Sequence edits to a nanobody against a PBS lyase HEAT-like repeat protein

The target is a PBS lyase HEAT-like repeat-containing protein from Methanocella conradii.

Target sequence: MQKDAPMEIRIMAIDALGEIGDSRAVEPLIELLKSDDYLYVRKRAAYTLYLFLKMEGLSDALRQKIMSHWRSWYLT

Starting nanobody, numbered sequentially rather than by an antibody scheme: QVQLQESGGGLVQAGGSLRLSCAASGNISILVVMGWYRQAPGKEREFVAAINRKGRTYYADSVKGRFTISRDNAKNTVYLQMNSLKPEDTAVYYCASVLGLYWGQGTQVTVSS

Predicted structure:
Amino acid sequence: MQKDAPMEIRIMAIDALGEIGDSRAVEPLIELLKSDDYLYVRKRAAYTLYLFLKMEGLSDALRQKIMSHWRSWYLT
Amino acid sequence: QVQLQESGGGLVQAGGSLRLSCAASGNISILVVMGWYRQAPGKEREFVAAINRKGRTYYADSVKGRFTISRDNAKNTVYLQMNSLKPEDTAVYYCASVLGLYWGQGTQVTVSS
Repeated sequence: MQKDAPMEIRIMAIDALGEIGDSRAVEPLIELLKSDDYLYVRKRAAYTLYLFLKMEGLSDALRQKIMSHWRSWYLT
Repeated sequence: QVQLQESGGGLVQAGGSLRLSCAASGNISILVVMGWYRQAPGKEREFVAAINRKGRTYYADSVKGRFTISRDNAKNTVYLQMNSLKPEDTAVYYCASVLGLYWGQGTQVTVSS
């Protein structure tokens, strides 16, 4: 039934995390990229992770974590 | 590093009310949309309600009109006011961010007929 919040709510939260730019959002965004049932939610998470990659100050560990998931997903 | 702690669960007769609280601590800036979920015995977890930073609310159809989510940003606390409770509302209620990274441990709500 409704195991997760509706797609529109999840999209809104993803966009807000990208606007805030707090790198602690990277982990949940990667999880959405890997496992959300809806392609549109996964695409929005991927785009938002791309925005984090453009940030100054993102740690090397987080950058590598994003790259390991984002590049593979985005190119398919 | 966010901690969420639920409280306010308990046993209540059908038709009664309960108010759940979820206190957030730690780095709360990423708690942009908070929600309540529930899981009844033998069933999958289901979404109940969510609220964003500006106070816009969202509800599952099964609780619309009976449950009200609210937040007090000064106290970093989210509430779920549950009215007109039915036995089918019996579940463990979890506070969580709607993107799923941060979850409370749950609080039991039992509605007896």

All structures and binding outcomes here come from computation, and none has been measured.

Trial 1. Y58S, in CDR2, ranks lower than the starting nanobody, which remains the parent sequence. Binder Tyr58 rests against Ile9 and Met12 on a target helix. Serine has far less surface to offer these hydrophobic side chains, which may explain the drop, but the variant yields no reliable model of the complex.

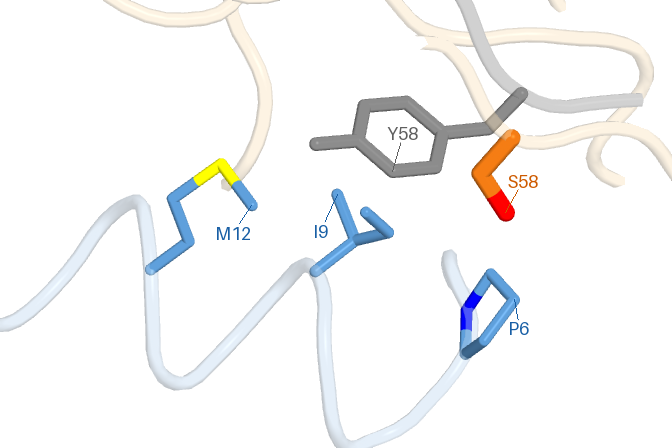
Y58S beside target Pro6, Ile9 and Met12, with the old side chain gray, the new one orange and target residues blue, as in all the close-ups. Here and below, any dashes link polar atoms that lie close in one sampled model; some don't hold up in repeat predictions, and the text doesn't count them.

Trial 2. A50W, also in CDR2, is predicted to bind worse and is dropped. Binder Ala50 only grazes target Ile9. Tryptophan could fill spare room there, but it may simply be too large for the space. Its actual contacts are unclear because the docking is uncertain.

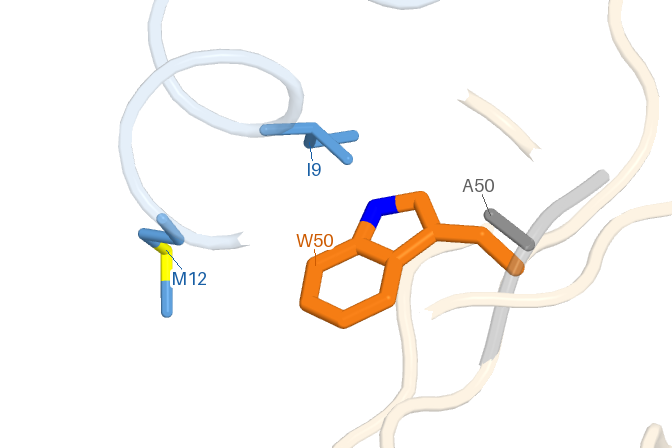
A50W with target Ile9 and Met12.

Trial 3. Y58M underperforms the parent sequence by a wide margin in silico. Methionine is hydrophobic, but its flexible chain apparently cannot stand in for the flat tyrosine ring against target Ile9 and Met12. With no dependable model, it is unclear why it fares even worse than serine.

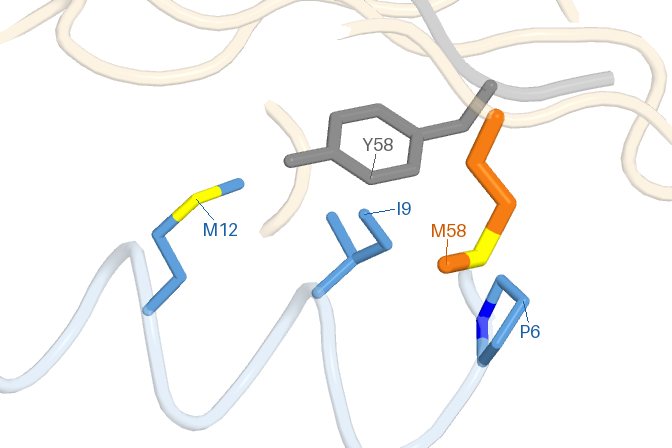
Y58M next to target Pro6, Ile9 and Met12.

Trial 4. N27Y, in CDR1, is predicted to be tolerated, with no real gain, so the parent sequence stays. Binder Asn27 both touches target Arg24 and hydrogen-bonds to it. Tyrosine keeps the packing without the bond, while binder Val98 picks up target Arg10. An aromatic ring can lie well against arginine, which may offset the lost bond.

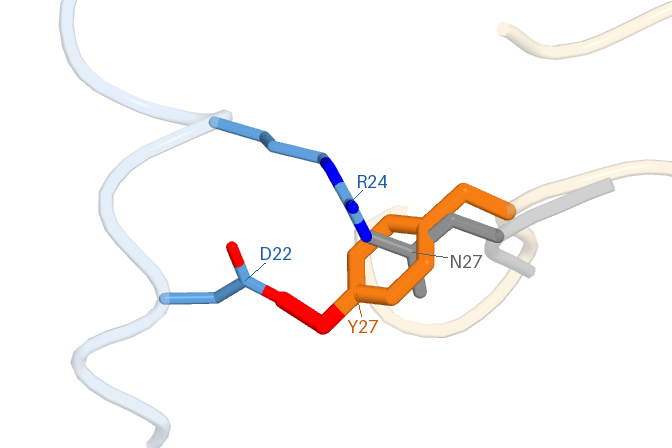
N27Y near target Asp22 and Arg24.

Trial 5. Y58G ranks lower and is set aside. Glycine removes the side chain that covers target Ile9 and Met12, and the binder's placement becomes uncertain. In this parent sequence, tyrosine seems to serve better than serine, methionine or glycine.

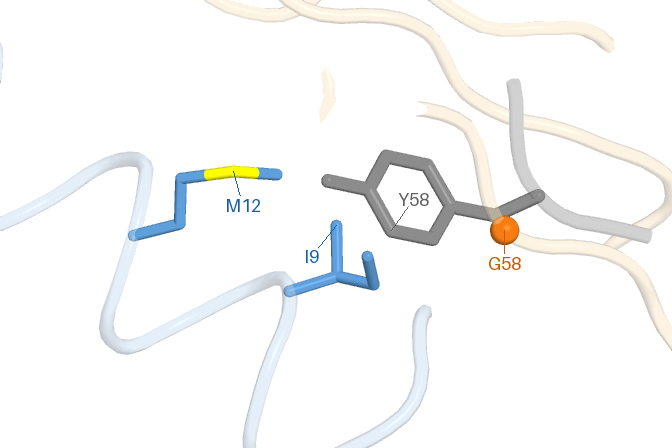
Y58G alongside target Ile9 and Met12.

Trial 6. The combination of A50G, L99R and L101I is predicted to be severely damaging and is discarded. In the parent sequence, CDR3 Leu99 nestles among target Arg10, Ala13, Ile14, Leu17 and Leu32, while binder Leu101 meets Pro28 and binder Ala50 skims Ile9. Putting a positive charge into the largely hydrophobic site at 99, beside another arginine, is the likeliest problem. However, no trustworthy structure emerges, and the edits are not tested separately.

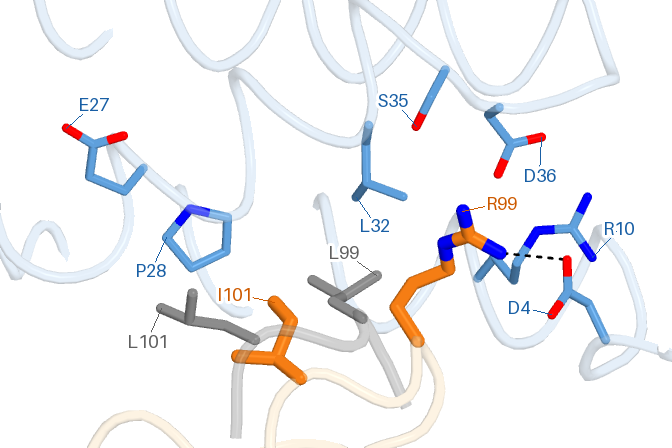
L99R and L101I amid target residues including Arg10, Pro28 and Leu32.

Trial 7. With I30P in CDR1, the nanobody is predicted to bind worse, and the edit is not kept. Binder Ile30 lies against target Leu17, Asp22 and Arg24. Proline has less reach and constrains the backbone, so it could disturb either this packing or the loop's shape. The model is too uncertain to tell which.

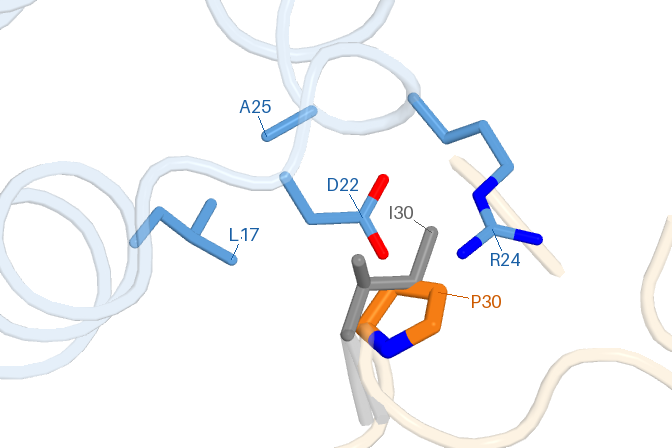
I30P, with the variant superimposed on the earlier design's pose, near target Leu17, Asp22, Arg24 and Ala25.

Trial 8. G100M, in CDR3, ranks higher and gives a new parent sequence. Neither glycine nor methionine makes a consistent target contact in this comparison, so direct packing does not explain the gain. Elsewhere, binder Asn27 adds a backbone hydrogen bond to target Arg24, Val32 reaches target Ile20 and Phe47 reaches target Ile9. Binder Ser29 loses its bond to Asp22, and Arg53 leaves Ile20. Replacing a flexible glycine may steady the loop and adjust how the binder sits.

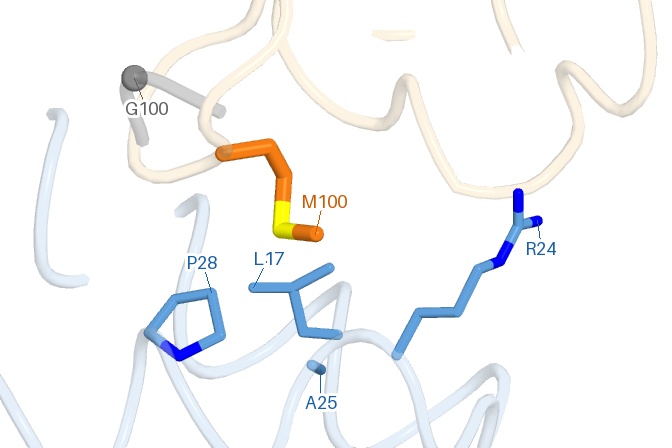
G100M, with the old binder superimposed on the new pose, near target Leu17, Arg24, Ala25 and Pro28.

Trial 9. Together, Y58S and L99I outperform the parent sequence in silico, and both are carried forward. Binder Tyr58 contacts target Glu8, Ile9 and Met12, whereas serine contacts Pro6 and Ile9. Isoleucine at 99 keeps target Arg10 and Leu32 and exchanges Ala13 for Leu17. Nearby contacts also rearrange: binder Val33 replaces Phe47 against target Ile9, and Arg56 replaces Asn52 against Met12. Y58S alone ranks lower in trial 1, so its effect may depend on its neighbors, or L99I may outweigh its cost.

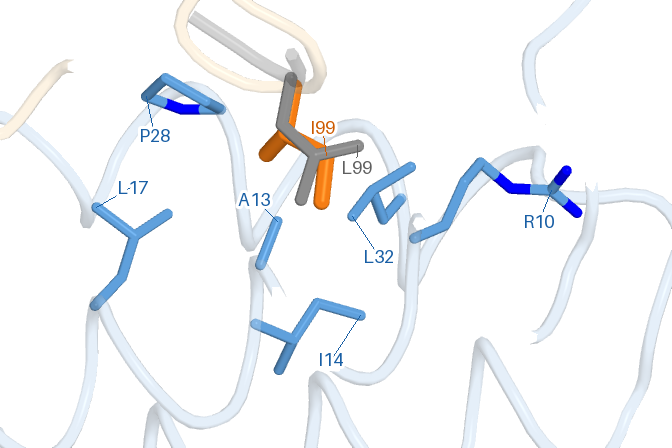
L99I among target Arg10, Ala13, Ile14, Leu17, Pro28 and Leu32.

Trial 10. Pairing I30L with the reversion I99L ranks far lower, so both isoleucines stay. Binder Leu30 still meets target Leu17, Asp22 and Arg24, while Leu99 gives up Leu17 and touches Ala13 and Ile14. Binder Ser29 gains a hydrogen bond to Arg24, but Val33 loses target Ile9, Ser58 loses Pro6 and Met100 loses Arg24. Leucine and isoleucine differ only in where they branch, which suggests that exact shape matters at one or both positions.

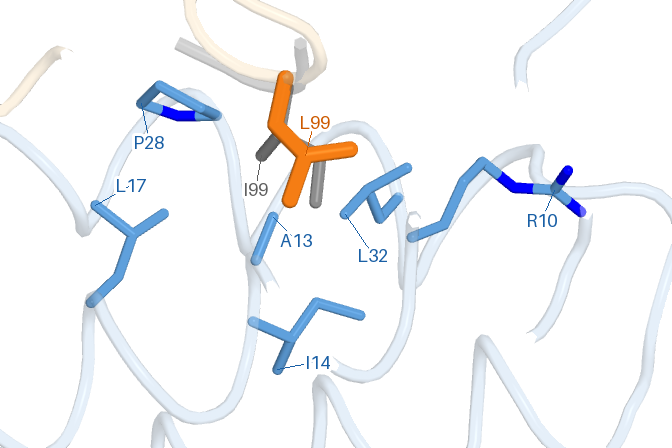
I99L among target Arg10, Ala13, Ile14, Leu17, Pro28 and Leu32.

Trial 11. S29T, V33A and Y102R together leave the ranking about level and are not adopted. Binder Thr29 packs against target Pro28, and Arg102 forms a salt bridge with target Glu31, where the old residues barely meet the target. Ala33, however, lacks valine's packing on target Ile9 and Ala13. Binder Asn27 also lets go of Arg24, as Ile28 moves onto target Leu17, Asp22 and Arg24. The gains and losses appear to cancel.

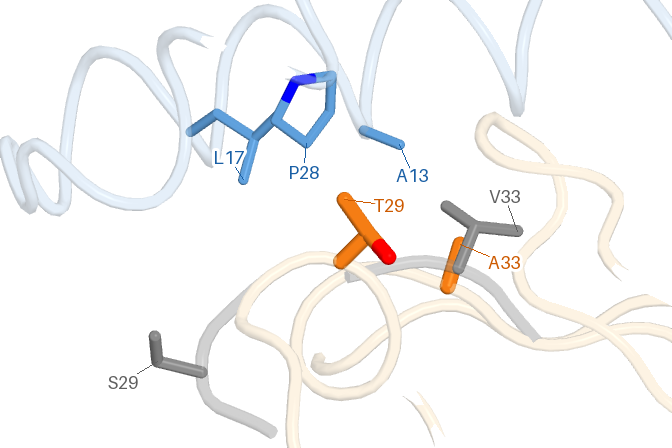
S29T and V33A, with the old binder superimposed on the new pose, near target Ala13, Leu17 and Pro28.

Trial 12. A variant with S29W and Y102F is predicted to bind much worse and is rejected. Binder Ser29 lightly brushes target Ile20, Asp22 and Arg24, and Tyr102 hardly reaches Arg24. Tryptophan adds considerable bulk, whereas phenylalanine only removes a hydroxyl, so crowding at 29 is a plausible cause. Without a reliable structure or separate edits, that remains a guess.

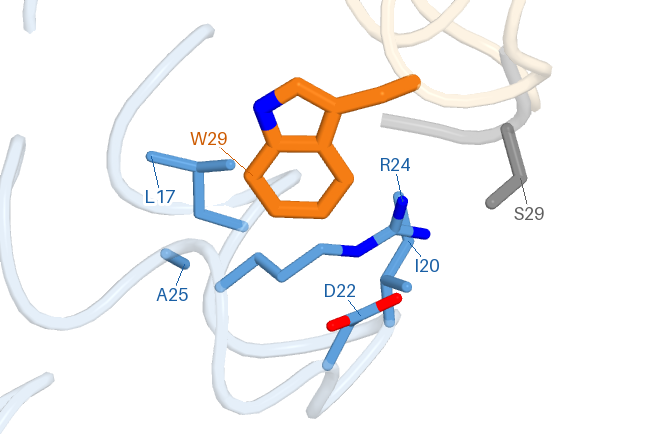
S29W near target Leu17, Ile20, Asp22, Arg24 and Ala25.

Trial 13. R56I, in CDR2, is predicted to be advantageous and joins the parent sequence. Binder Arg56 lies against target Glu8 and Met12 and forms a salt bridge with the glutamate. Isoleucine retains only Met12. A compact hydrophobic side chain probably suits methionine better, and a salt bridge can be worth little when water competes for both charges.

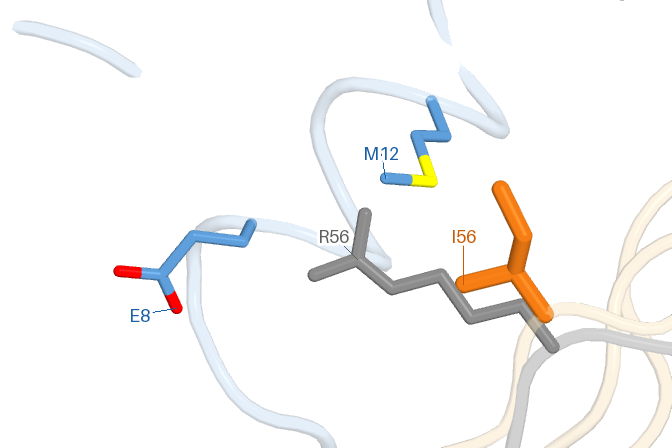
R56I with target Glu8 and Met12.

Trial 14. T57N, the next position in CDR2, makes no appreciable difference in silico, and the parent sequence keeps threonine. Both side chains barely reach target Ile9, and binder Ser58 loses its contact with that residue. Position 57 seems peripheral enough to accept either small polar residue.

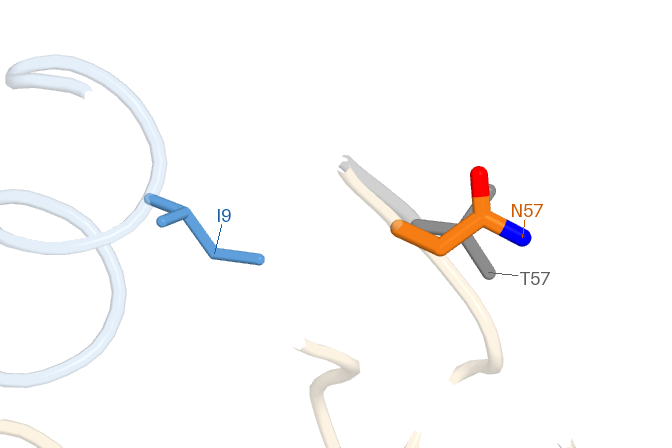
T57N near target Ile9.

Trial 15. N27A ranks far below the parent sequence and is dropped. Binder Asn27 packs against target Arg24 and hydrogen-bonds to it through both side chain and backbone, whereas alanine only grazes it. Since tyrosine is tolerated in trial 4 without hydrogen bonding, the cost may come from losing the packing as well, with nothing to compensate.

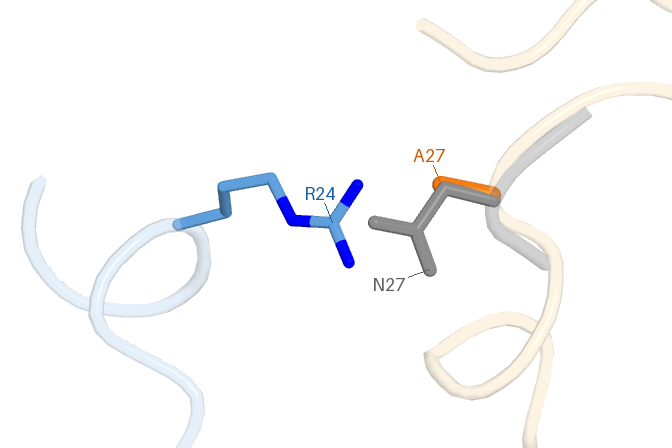
N27A beside target Arg24.

Trial 16. N27G, S29Q and L101G are jointly predicted to bind better, and all enter the parent sequence. Like alanine, binder Gly27 gives up the hydrogen bonds and packing with target Arg24. The longer Gln29 reaches target Ile20, which serine only brushes. Position 101 has no consistent contact before or after, and binder Ser58 loses target Ile9. The new packing, or the backbone freedom of glycine, may make up for releasing Arg24, but no single edit can be credited.

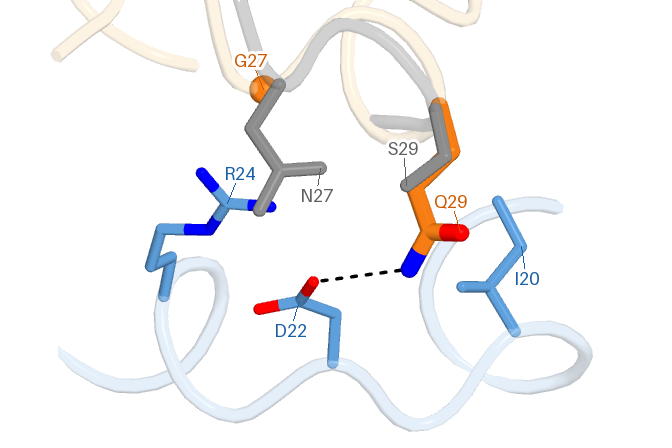
S29Q and N27G with target Ile20, Asp22 and Arg24.

Trial 17. V33L, in CDR1, underperforms badly in silico and is not retained. Binder Val33 sits against target Ile9 and Ala13, while leucine contacts Met12, Ala13 and Ala16, and the nanobody shifts on the target. Binder Phe47 gains Ile9 and Asn52 gains Met12, but Ile30 loses Leu17, Asp22 and Arg24. Framework Glu46 also comes close to the similarly charged target Asp4. The extra carbon seems to push the binder out of position.

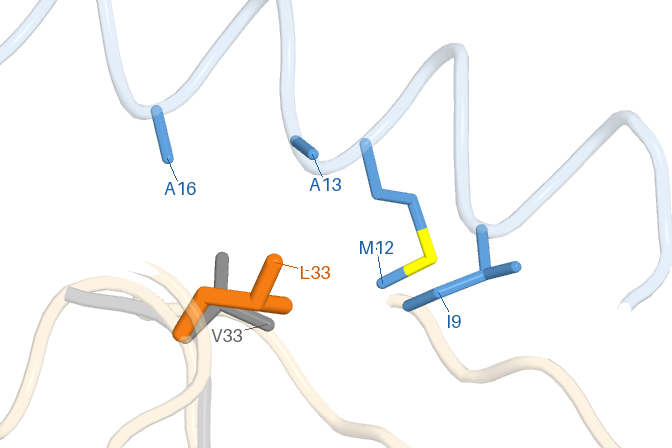
V33L, with the old binder superimposed on the new pose, near target Ile9, Met12, Ala13 and Ala16.

The best design overall comes from trial 16 and carries N27G, S29Q, R56I, Y58S, L99I, G100M and L101G. It ranks far higher than the starting nanobody, and its interface is modelled with confidence.

Final sequence: QVQLQESGGGLVQAGGSLRLSCAASGGIQILVVMGWYRQAPGKEREFVAAINRKGITSYADSVKGRFTISRDNAKNTVYLQMNSLKPEDTAVYYCASVIMGYWGQGTQVTVSS

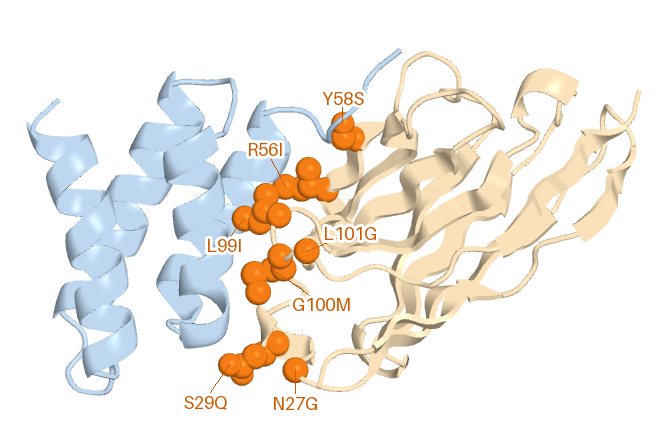
The final complex, with the target pale blue, the binder pale orange and side chains that differ from the start shown as orange spheres.

Against this target, the predictions favor closely fitted hydrophobic side chains on its helical surface. In CDR3, Ile99 lies among target Arg10, Ala13, Ile14, Leu17 and Leu32, and Met100 now covers Leu17, Arg24, Ala25 and Pro28. In CDR1, Ile30 meets target Leu17, Asp22 and Arg24, Val32 meets Ala13, Ala16 and Leu17, and Val33 fits against Ile9 and Ala13. CDR2 does best with a small Ala50 on target Ile9 and a hydrophobic Ile56 on Met12. The framework holds the target's N-terminal loop: binder Phe47 forms a backbone hydrogen bond with Gln2 and packs against it and Asp4 through Pro6, while binder Glu44 pairs with Lys3. These framework residues and Val32 are untested by edits.

The predictions disfavor added bulk at binder positions 33 and 50, proline at 30 and the paired leucines at 30 and 99. Arginine at 99 and tryptophan at 29 are also suspect, although both appear only with other edits. Positions 27 and 58 call for care, since small residues there rank lower alone and succeed only in combination. Overall, the models favor good fit and a preserved binding orientation over keeping every hydrogen bond or salt bridge.